# Designing a nanobody against a Lysobacter DUF732 protein

The target is a DUF732 domain-containing protein from Lysobacter enzymogenes: MNARLRTSIPAFSVVALLASASTLAADSYTLTASHFDFTAQDAVARVSQELVEACERRGDAAGQVTVNQIARDPYVYFAEATIVCHRN

The starting nanobody: QVQLVESGGGSVQAGGSLRLSCAASGSLSSFSYLAWFRQAPGKGREGVAVIFGSPSYGDAVKGRFTISQDNAKNTLYLQMNSLKPEDTAMYYCAALYMYYLGGRVYLSDEDYYWGQGTQVTVSS

Structure prediction before any mutation:
């Protein structure tokens, strides 16, 4: 049974890099971001575009984008996605 | 109990600019996202701009409106440039907490804080 808990998710940058000492040797890594928009299509498109651009700004190749979740209310859509970046 | 109060509305000729403000009685930085909505007579409420890290805009206002936040003044802004008669509406400030449960984000209209609105009228 899912109990509804009130949890604030603070505003943050669209892209976060998850790294550990072990990922310094990896040929690929992931980035996760989220975005709000006024349709699901726009939220997914915006977060996907920003993730691709985040890989490219690092000089790396953009790989697969996976949408992790979409949430909505009557007004807005939230989309969260993850990209694989390939080190060049 | 957070209260949101909009100001800066008024009448302006097409091509003009206005800056809307939304003052909050509590900290705006504690909300998950902040937004501006508008409602013209006989129409439903329409999203104008939302900010969550970076901003997003409704198609009708892209390139003309800018949402911004000043946490030191606890105020949300909407800069409206190149106004058109179709921008005539009551403008509302809104804020929301997102719920996070078991790794999933949930949104509910019950958790919105709304202002009472400020009227913008754009004449041709």

The site spans the target's strand residues His35 to Asp37 and Gln69 to Glu80, nearby loops, and a helix carrying Arg46 and Glu50. Numbering is sequential along each chain, and every substitution is in the binder. All structures, and all gains, losses and ties, are computed rather than measured.

## CDR3 and its CDR2 neighbors

If we put glutamate in place of Gly53 (CDR2) and phenylalanine in place of Leu107 (CDR3), do we lose affinity?

Prediction: Yes, affinity falls, and the starting design remains the current lead. Phe107 covers the same target residues as leucine: Phe36, Ala71, Arg72 and Asp73. Gly53 grazes target Ala11 and Phe12, whereas glutamate finds no steady partner, and the binder shifts. A bulky charge may fit poorly there.

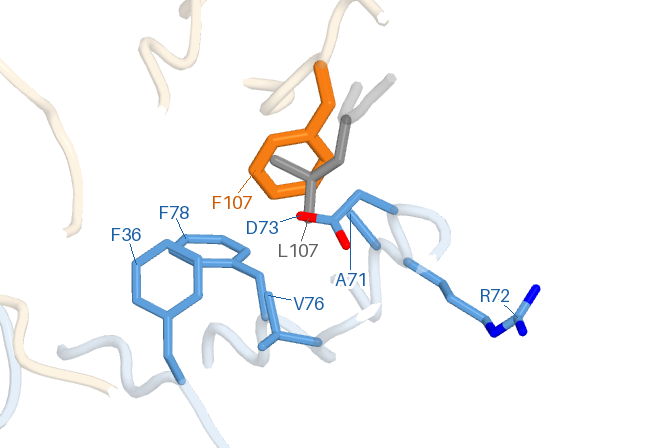
Phenylalanine replacing Leu107 near target Phe36, Ala71 and Asp73, with the old side chain gray, the new one orange and the target's residues blue. In every panel, a dashed line is a polar contact in that particular model; the text goes by what most predictions agree on, which may be fewer bonds.

Does putting tryptophan in place of Val105, phenylalanine in place of Leu107 and lysine in place of Tyr112, all in CDR3, weaken binding?

Prediction: No, it strengthens it, and this design becomes the current lead. Trp105 keeps valine's backbone hydrogen bond to target Gln69 and its contact with Phe78, adding packing on Ile9 and a hydrogen bond to Glu80. Phe107 now reaches target Phe78 too. Lys112 trades tyrosine's hydrogen bond and packing for a salt bridge to target Asp73. Larger rings and a matched charge plausibly suit this surface, though their shares cannot be separated.

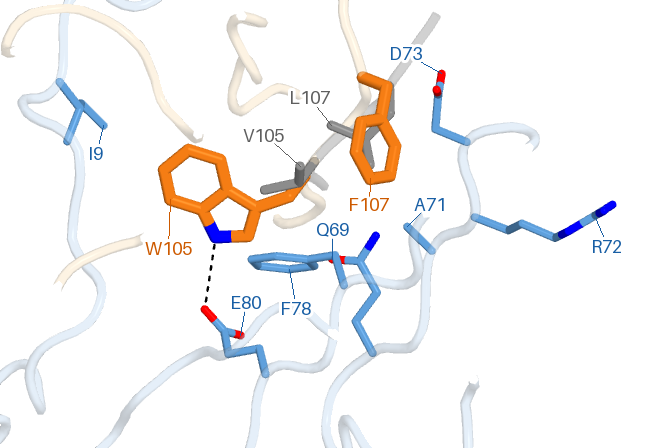
Phenylalanine replacing Leu107 and tryptophan replacing Val105, near target Ile9, Phe78 and Glu80.

Can I order glutamate in place of Pro55 (CDR2) and histidine in place of Lys112 without worrying about losing binding?

Prediction: No, binding likely drops. Proline's backbone hydrogen bond to target Arg46 disappears, and His112 rests on target Tyr75 instead of pairing with Asp73. Histidine, shorter and mostly uncharged, is probably a poor stand-in for lysine.

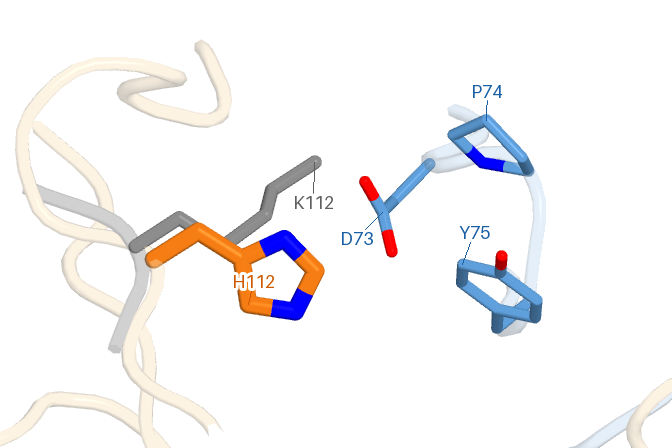
Histidine replacing Lys112, near target Asp73 and Tyr75.

If we put phenylalanine in place of Met98 and leucine in place of Glu110, both in CDR3, do we lose affinity?

Prediction: Yes, affinity falls sharply. Phe98 keeps methionine's contacts with target Phe36 and Phe78 and adds Phe12, while Leu110 reaches target Asp73, where glutamate had no steady partner. A few contacts vanish elsewhere, but hardly explain so large a drop. A rigid ring may fit less well than flexible methionine.

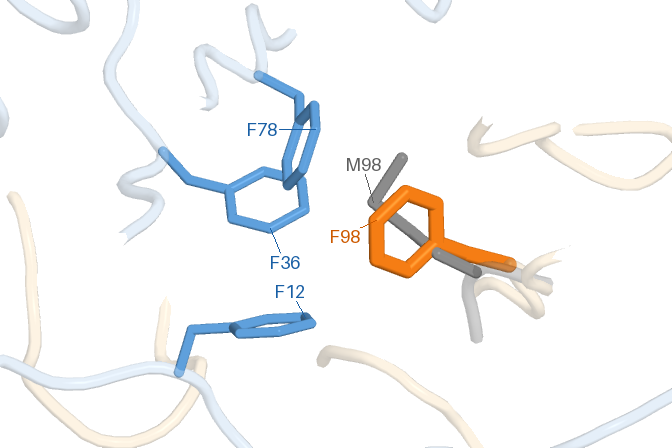
Phenylalanine replacing Met98, among target Phe12, Phe36 and Phe78.

Does putting methionine in place of Leu101, arginine in place of Glu110 and tyrosine in place of Asp111, all in CDR3, weaken binding?

Prediction: No, binding looks unaffected, and the current lead stays. Positions 101 and 110 have no steady target contact before or after. Tyr111 gives up aspartate's salt bridge to target Arg6, suggesting that this pairing is dispensable.

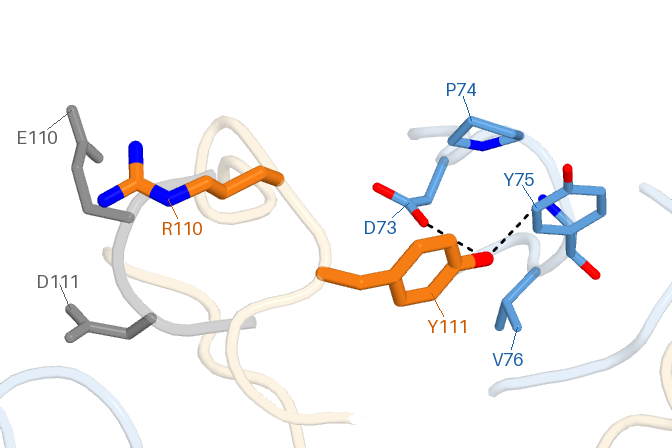
Tyrosine replacing Asp111 and arginine replacing Glu110, with target Asp73 to Val76 and the old binder laid onto the new pose.

## CDR2 and the target's helix

Can I order glycine in place of Ser32 (CDR1), phenylalanine in place of Ser54 and glycine in place of Tyr57 (both CDR2) without risking binding?

Prediction: No, binding likely drops. Positions 32 and 57 only brush the target in the current lead, but Ser54 hydrogen-bonds to target Glu50, which a phenyl ring cannot do. The binder shifts, and Pro55 and Ser56 lose hydrogen bonds too. This polar edge may favor a small hydroxyl side chain at 54.

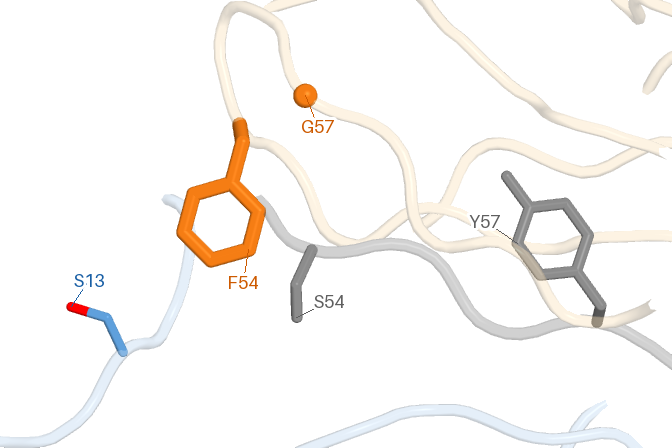
Phenylalanine replacing Ser54 and glycine replacing Tyr57, with target Ser13 and the old binder laid onto the new pose.

If we put glycine in place of Ser54, leucine in place of Ser56 (CDR2) and isoleucine in place of Asp111, do we lose affinity?

Prediction: Yes, by a wide margin. Gly54 loses the bond to target Glu50. Leu56 lies against target Phe36, Asp37 and Phe38, without serine's hydrogen bonds to His35, Asp37 and the Phe36 backbone. Ile111 exchanges the salt bridge to target Arg6 for packing on Arg4. The pose moves, perhaps because leucine crowds a polar spot.

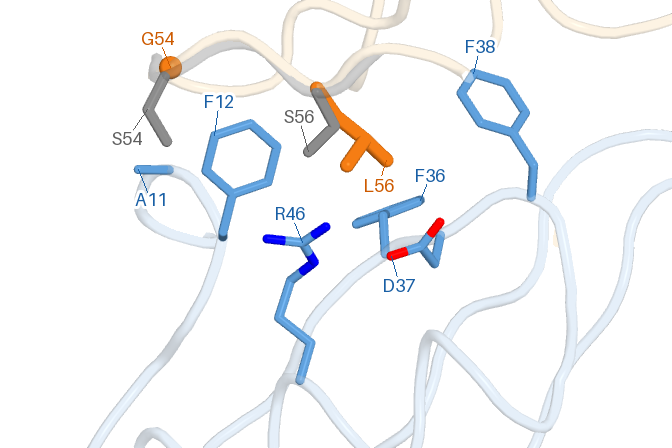
Leucine replacing Ser56 and glycine replacing Ser54, near target Phe36, Asp37 and Arg46, with the old binder laid onto the new pose.

## The face around target Phe36

Does putting lysine in place of Tyr33 (CDR1) and glycine in place of Tyr57 weaken binding?

Prediction: Yes, severely, and the complex can no longer be modelled with confidence. In the current lead, Tyr33 sits on target Phe36 and Val76, while Tyr57 only skims Asp37 and Phe38. Putting a charge on that hydrophobic patch is the likelier cause.

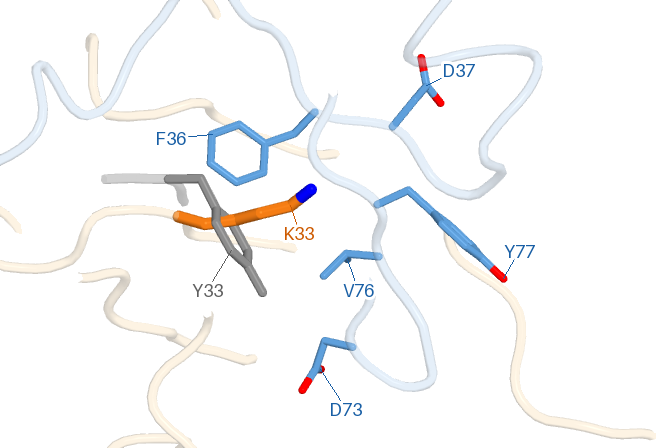
Lysine replacing Tyr33, near target Phe36 and Val76.

Can I order valine in place of Tyr33 and arginine in place of Phe107 without worrying about losing binding?

Prediction: No, binding likely drops steeply, and no reliable pose emerges. Both original rings press on target Phe36. Valine may be too short to reach it, and arginine brings charge to a largely nonpolar contact. Either could be responsible.

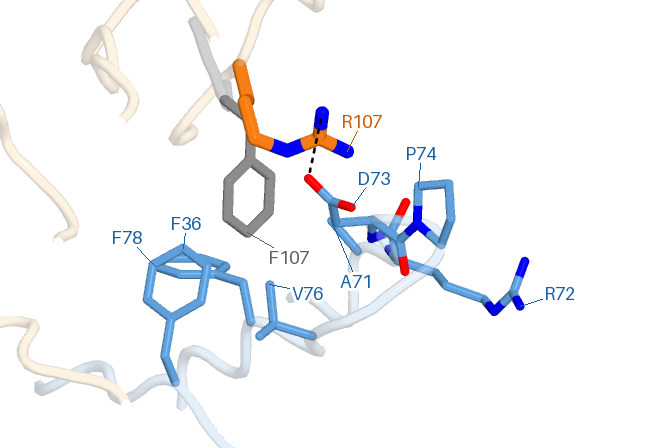
Arginine replacing Phe107, near target Phe36, Arg72 and Phe78.

If we put serine in place of Phe107 and proline in place of Glu110, do we lose affinity?

Prediction: Yes, affinity falls. Serine keeps none of the ring's packing across target Phe36, Ala71 to Asp73 and Phe78, and the binder shifts. Pro110 gains contact with target Asp73 and Pro74, apparently too little to compensate.

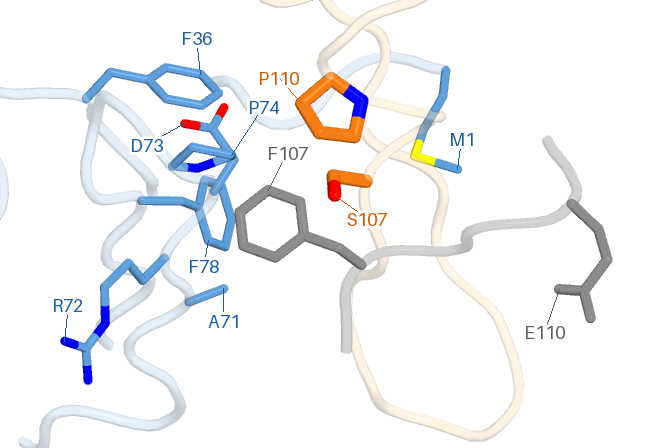
Serine replacing Phe107 and proline replacing Glu110, near target Phe36, Asp73 and Pro74.

## The loop bases and CDR3's contact face

Does putting glycine in place of Ser30 (CDR1) and glutamine in place of Leu96 (CDR3) weaken binding?

Prediction: No, it strengthens it, and this design becomes the current lead. Position 30 has no steady target contact either way, and position 96 still only grazes target Asp73. Contacts rearrange along the target's N-terminal stretch, so the effect may be indirect; neither residue's own contacts explain it.

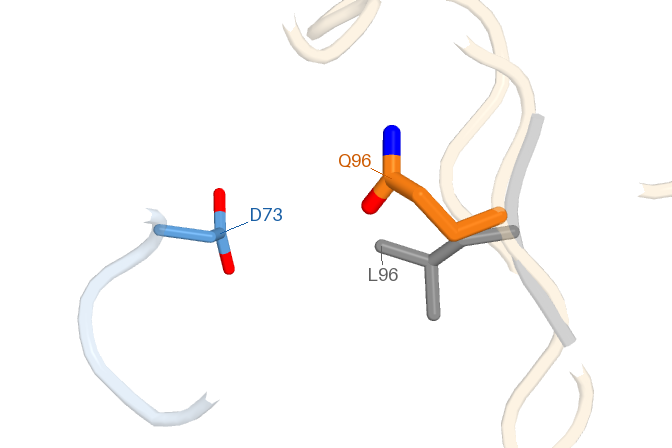
Glutamine replacing Leu96, near target Asp73.

Can I order glutamine in place of Tyr97 (CDR3) and valine in place of Trp105 without risking binding?

Prediction: No, binding likely drops. Gln97 loses tyrosine's packing on target Arg6. Valine keeps the backbone bond to target Gln69 and touches Ala71 and Phe78, but gives up tryptophan's reach over Thr7 to Pro10 and its bond to Glu80. This supports a role for the large indole ring without isolating it.

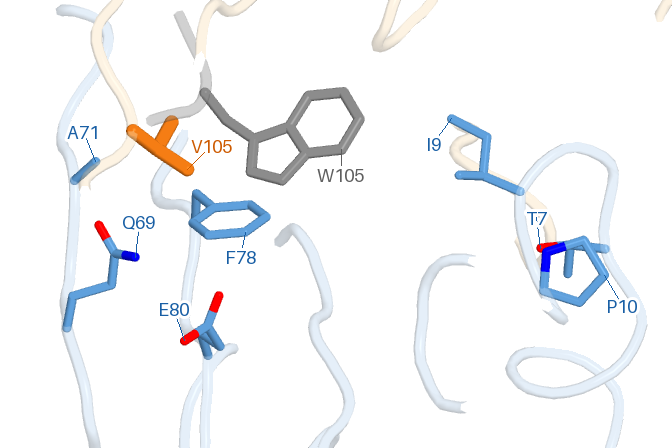
Valine replacing Trp105, near target Ile9, Phe78 and Glu80.

If we put glutamate in place of Tyr33 and tyrosine in place of Met98, do we lose affinity?

Prediction: Yes, heavily, and the binder's placement becomes uncertain. Tyr33 covers target Phe36 and Val76 in the current lead, and Met98 nestles against Ile9, Phe36 and Phe78. The design repeats two suspect changes, a charge at 33 and a ring at 98.

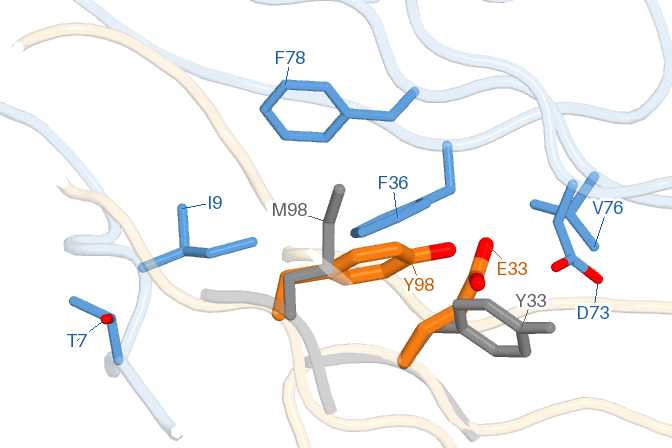
Tyrosine replacing Met98 and glutamate replacing Tyr33, near target Phe36, Val76 and Phe78, with the variant laid onto the earlier design's pose.

Does putting glycine in place of both Phe52 (CDR2) and Gln96 weaken binding?

Prediction: No, it strengthens it, making this design the current lead. Position 52 gives up packing on target Ile9, Ser34 and Phe36, and position 96 loses its slight touch on Asp73. Meanwhile, binder Phe107 gains target Val76, and Lys112 adds packing on Asp73. Removing bulk may let CDR3 settle more closely.

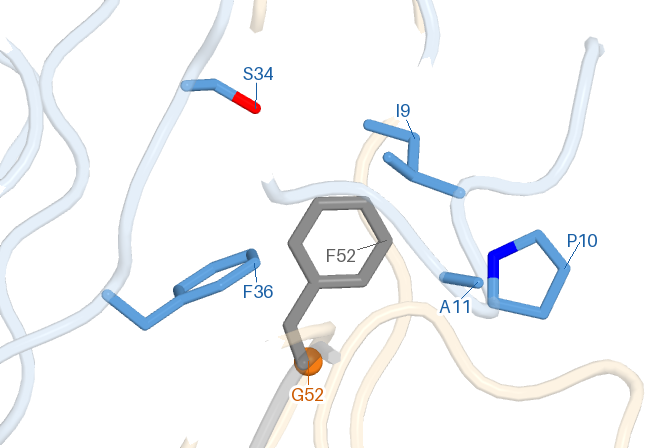
Glycine replacing Phe52, near target Ile9, Ser34 and Phe36.

## Along the three binding loops

Can I order aspartate in place of Leu101 and arginine in place of Tyr106, both in CDR3, without worrying about losing binding?

Prediction: Yes, binding should hold steady, though the current lead stays. Neither position has a steady target contact before or after, so the new charges probably sit in water.

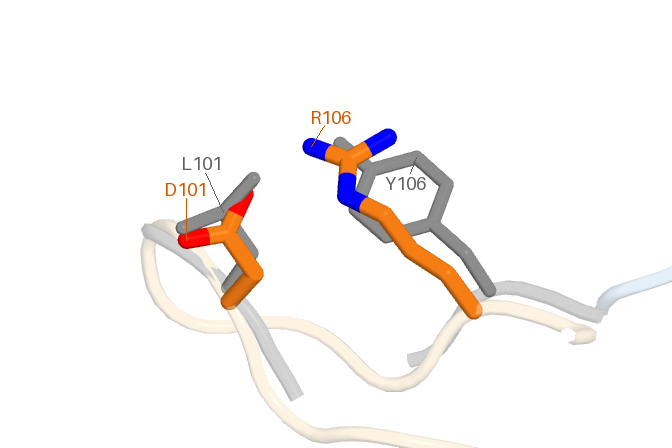
Aspartate replacing Leu101 and arginine replacing Tyr106, with no target residue close enough to draw.

If we put serine in place of Gly53, glutamine in place of Gly96 and aspartate in place of Leu101, do we lose affinity?

Prediction: No, affinity is kept, and the current lead stands. Position 53 brushes target Ser34 instead of Ala11, Gln96 grazes target Asp73, and Asp101 stays clear. The recent extra packing by Phe107 and Lys112 disappears while binder Ser54 gains a bond to target His35. Glycine at 96 seems optional.

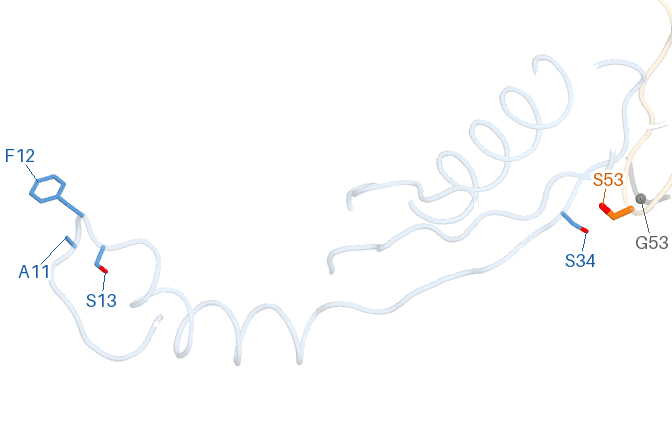
Serine replacing Gly53, near target Ala11 and Ser34.

Does putting alanine in place of Gly30, aspartate in place of Tyr33 and glycine in place of Ser56 weaken binding?

Prediction: Yes, drastically, with no trustworthy pose. Gly30 has no steady contact to lose, but the design removes both Tyr33's ring from target Phe36 and Val76 and Ser56's hydroxyl from beside His35, Asp37 and Arg46. Either loss could matter.

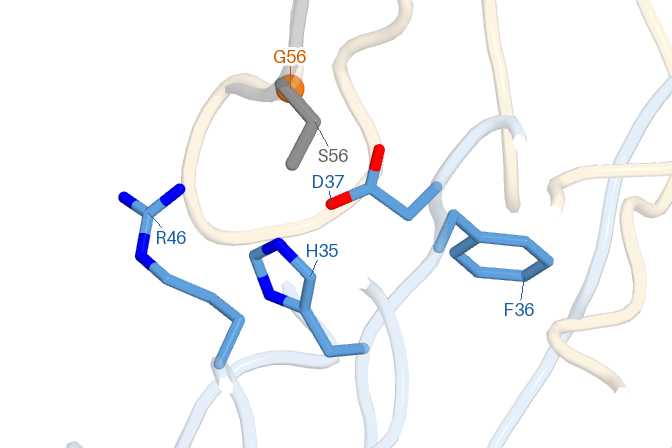
Glycine replacing Ser56, near target His35, Asp37 and Arg46, with the variant laid onto the earlier design's pose.

Can I order glycine in place of Ser56 and aspartate in place of Leu101 without risking binding?

Prediction: Yes, binding should hold steady, and the current lead is unchanged. Asp101 again stays clear, and Gly56 loses serine's hydrogen bonds. New links from binder Ser54 to target His35 and binder Lys62 to target Asp42 may compensate. This points to Asp33 as the previous design's main problem.

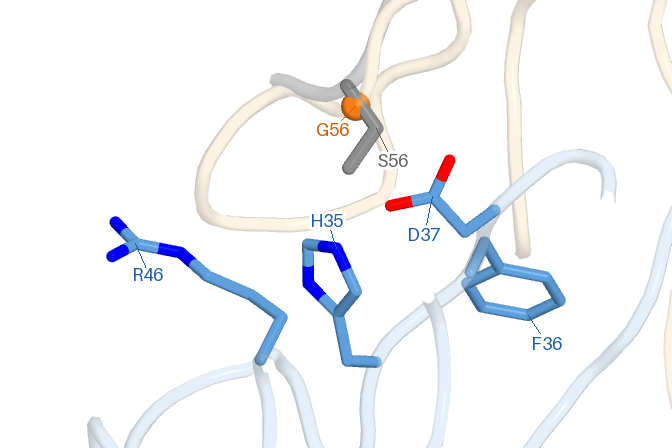
Glycine replacing Ser56, near target His35, Phe36, Asp37 and Arg46.

## What this target wants

The best design carries Gly30, Gly52, Gly96, Trp105, Phe107 and Lys112, and is predicted to bind far better than the start: QVQLVESGGGSVQAGGSLRLSCAASGSLSGFSYLAWFRQAPGKGREGVAVIGGSPSYGDAVKGRFTISQDNAKNTLYLQMNSLKPEDTAMYYCAAGYMYYLGGRWYFSDEDKYWGQGTQVTVSS

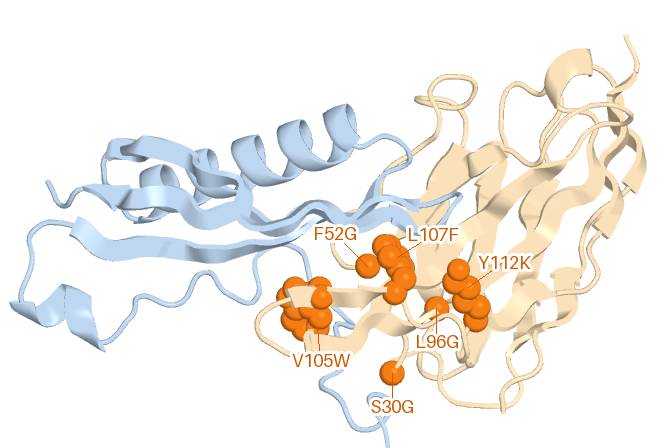
The final complex, with the target pale blue, the binder pale orange and side chains that differ from the start as orange spheres.

The predictions favor broad hydrophobic cover of target Phe36, Val76 and Phe78, supplied by binder Tyr33, flexible Met98, Trp105 and Phe107. Around it, they favor polar partners: Trp105's ring nitrogen for target Glu80, Lys112 for target Asp73, and Ser54 for target Glu50. Small residues suit binder positions 52, 53 and 56, while 101 and 106 tolerate charge.

The predictions argue most consistently against replacing Tyr33, since every design with a charge or valine there loses its pose. They also disfavor a ring at 98, a small or charged residue at 107, glutamate at 53 and leucine at 56, although each was tried only alongside other substitutions.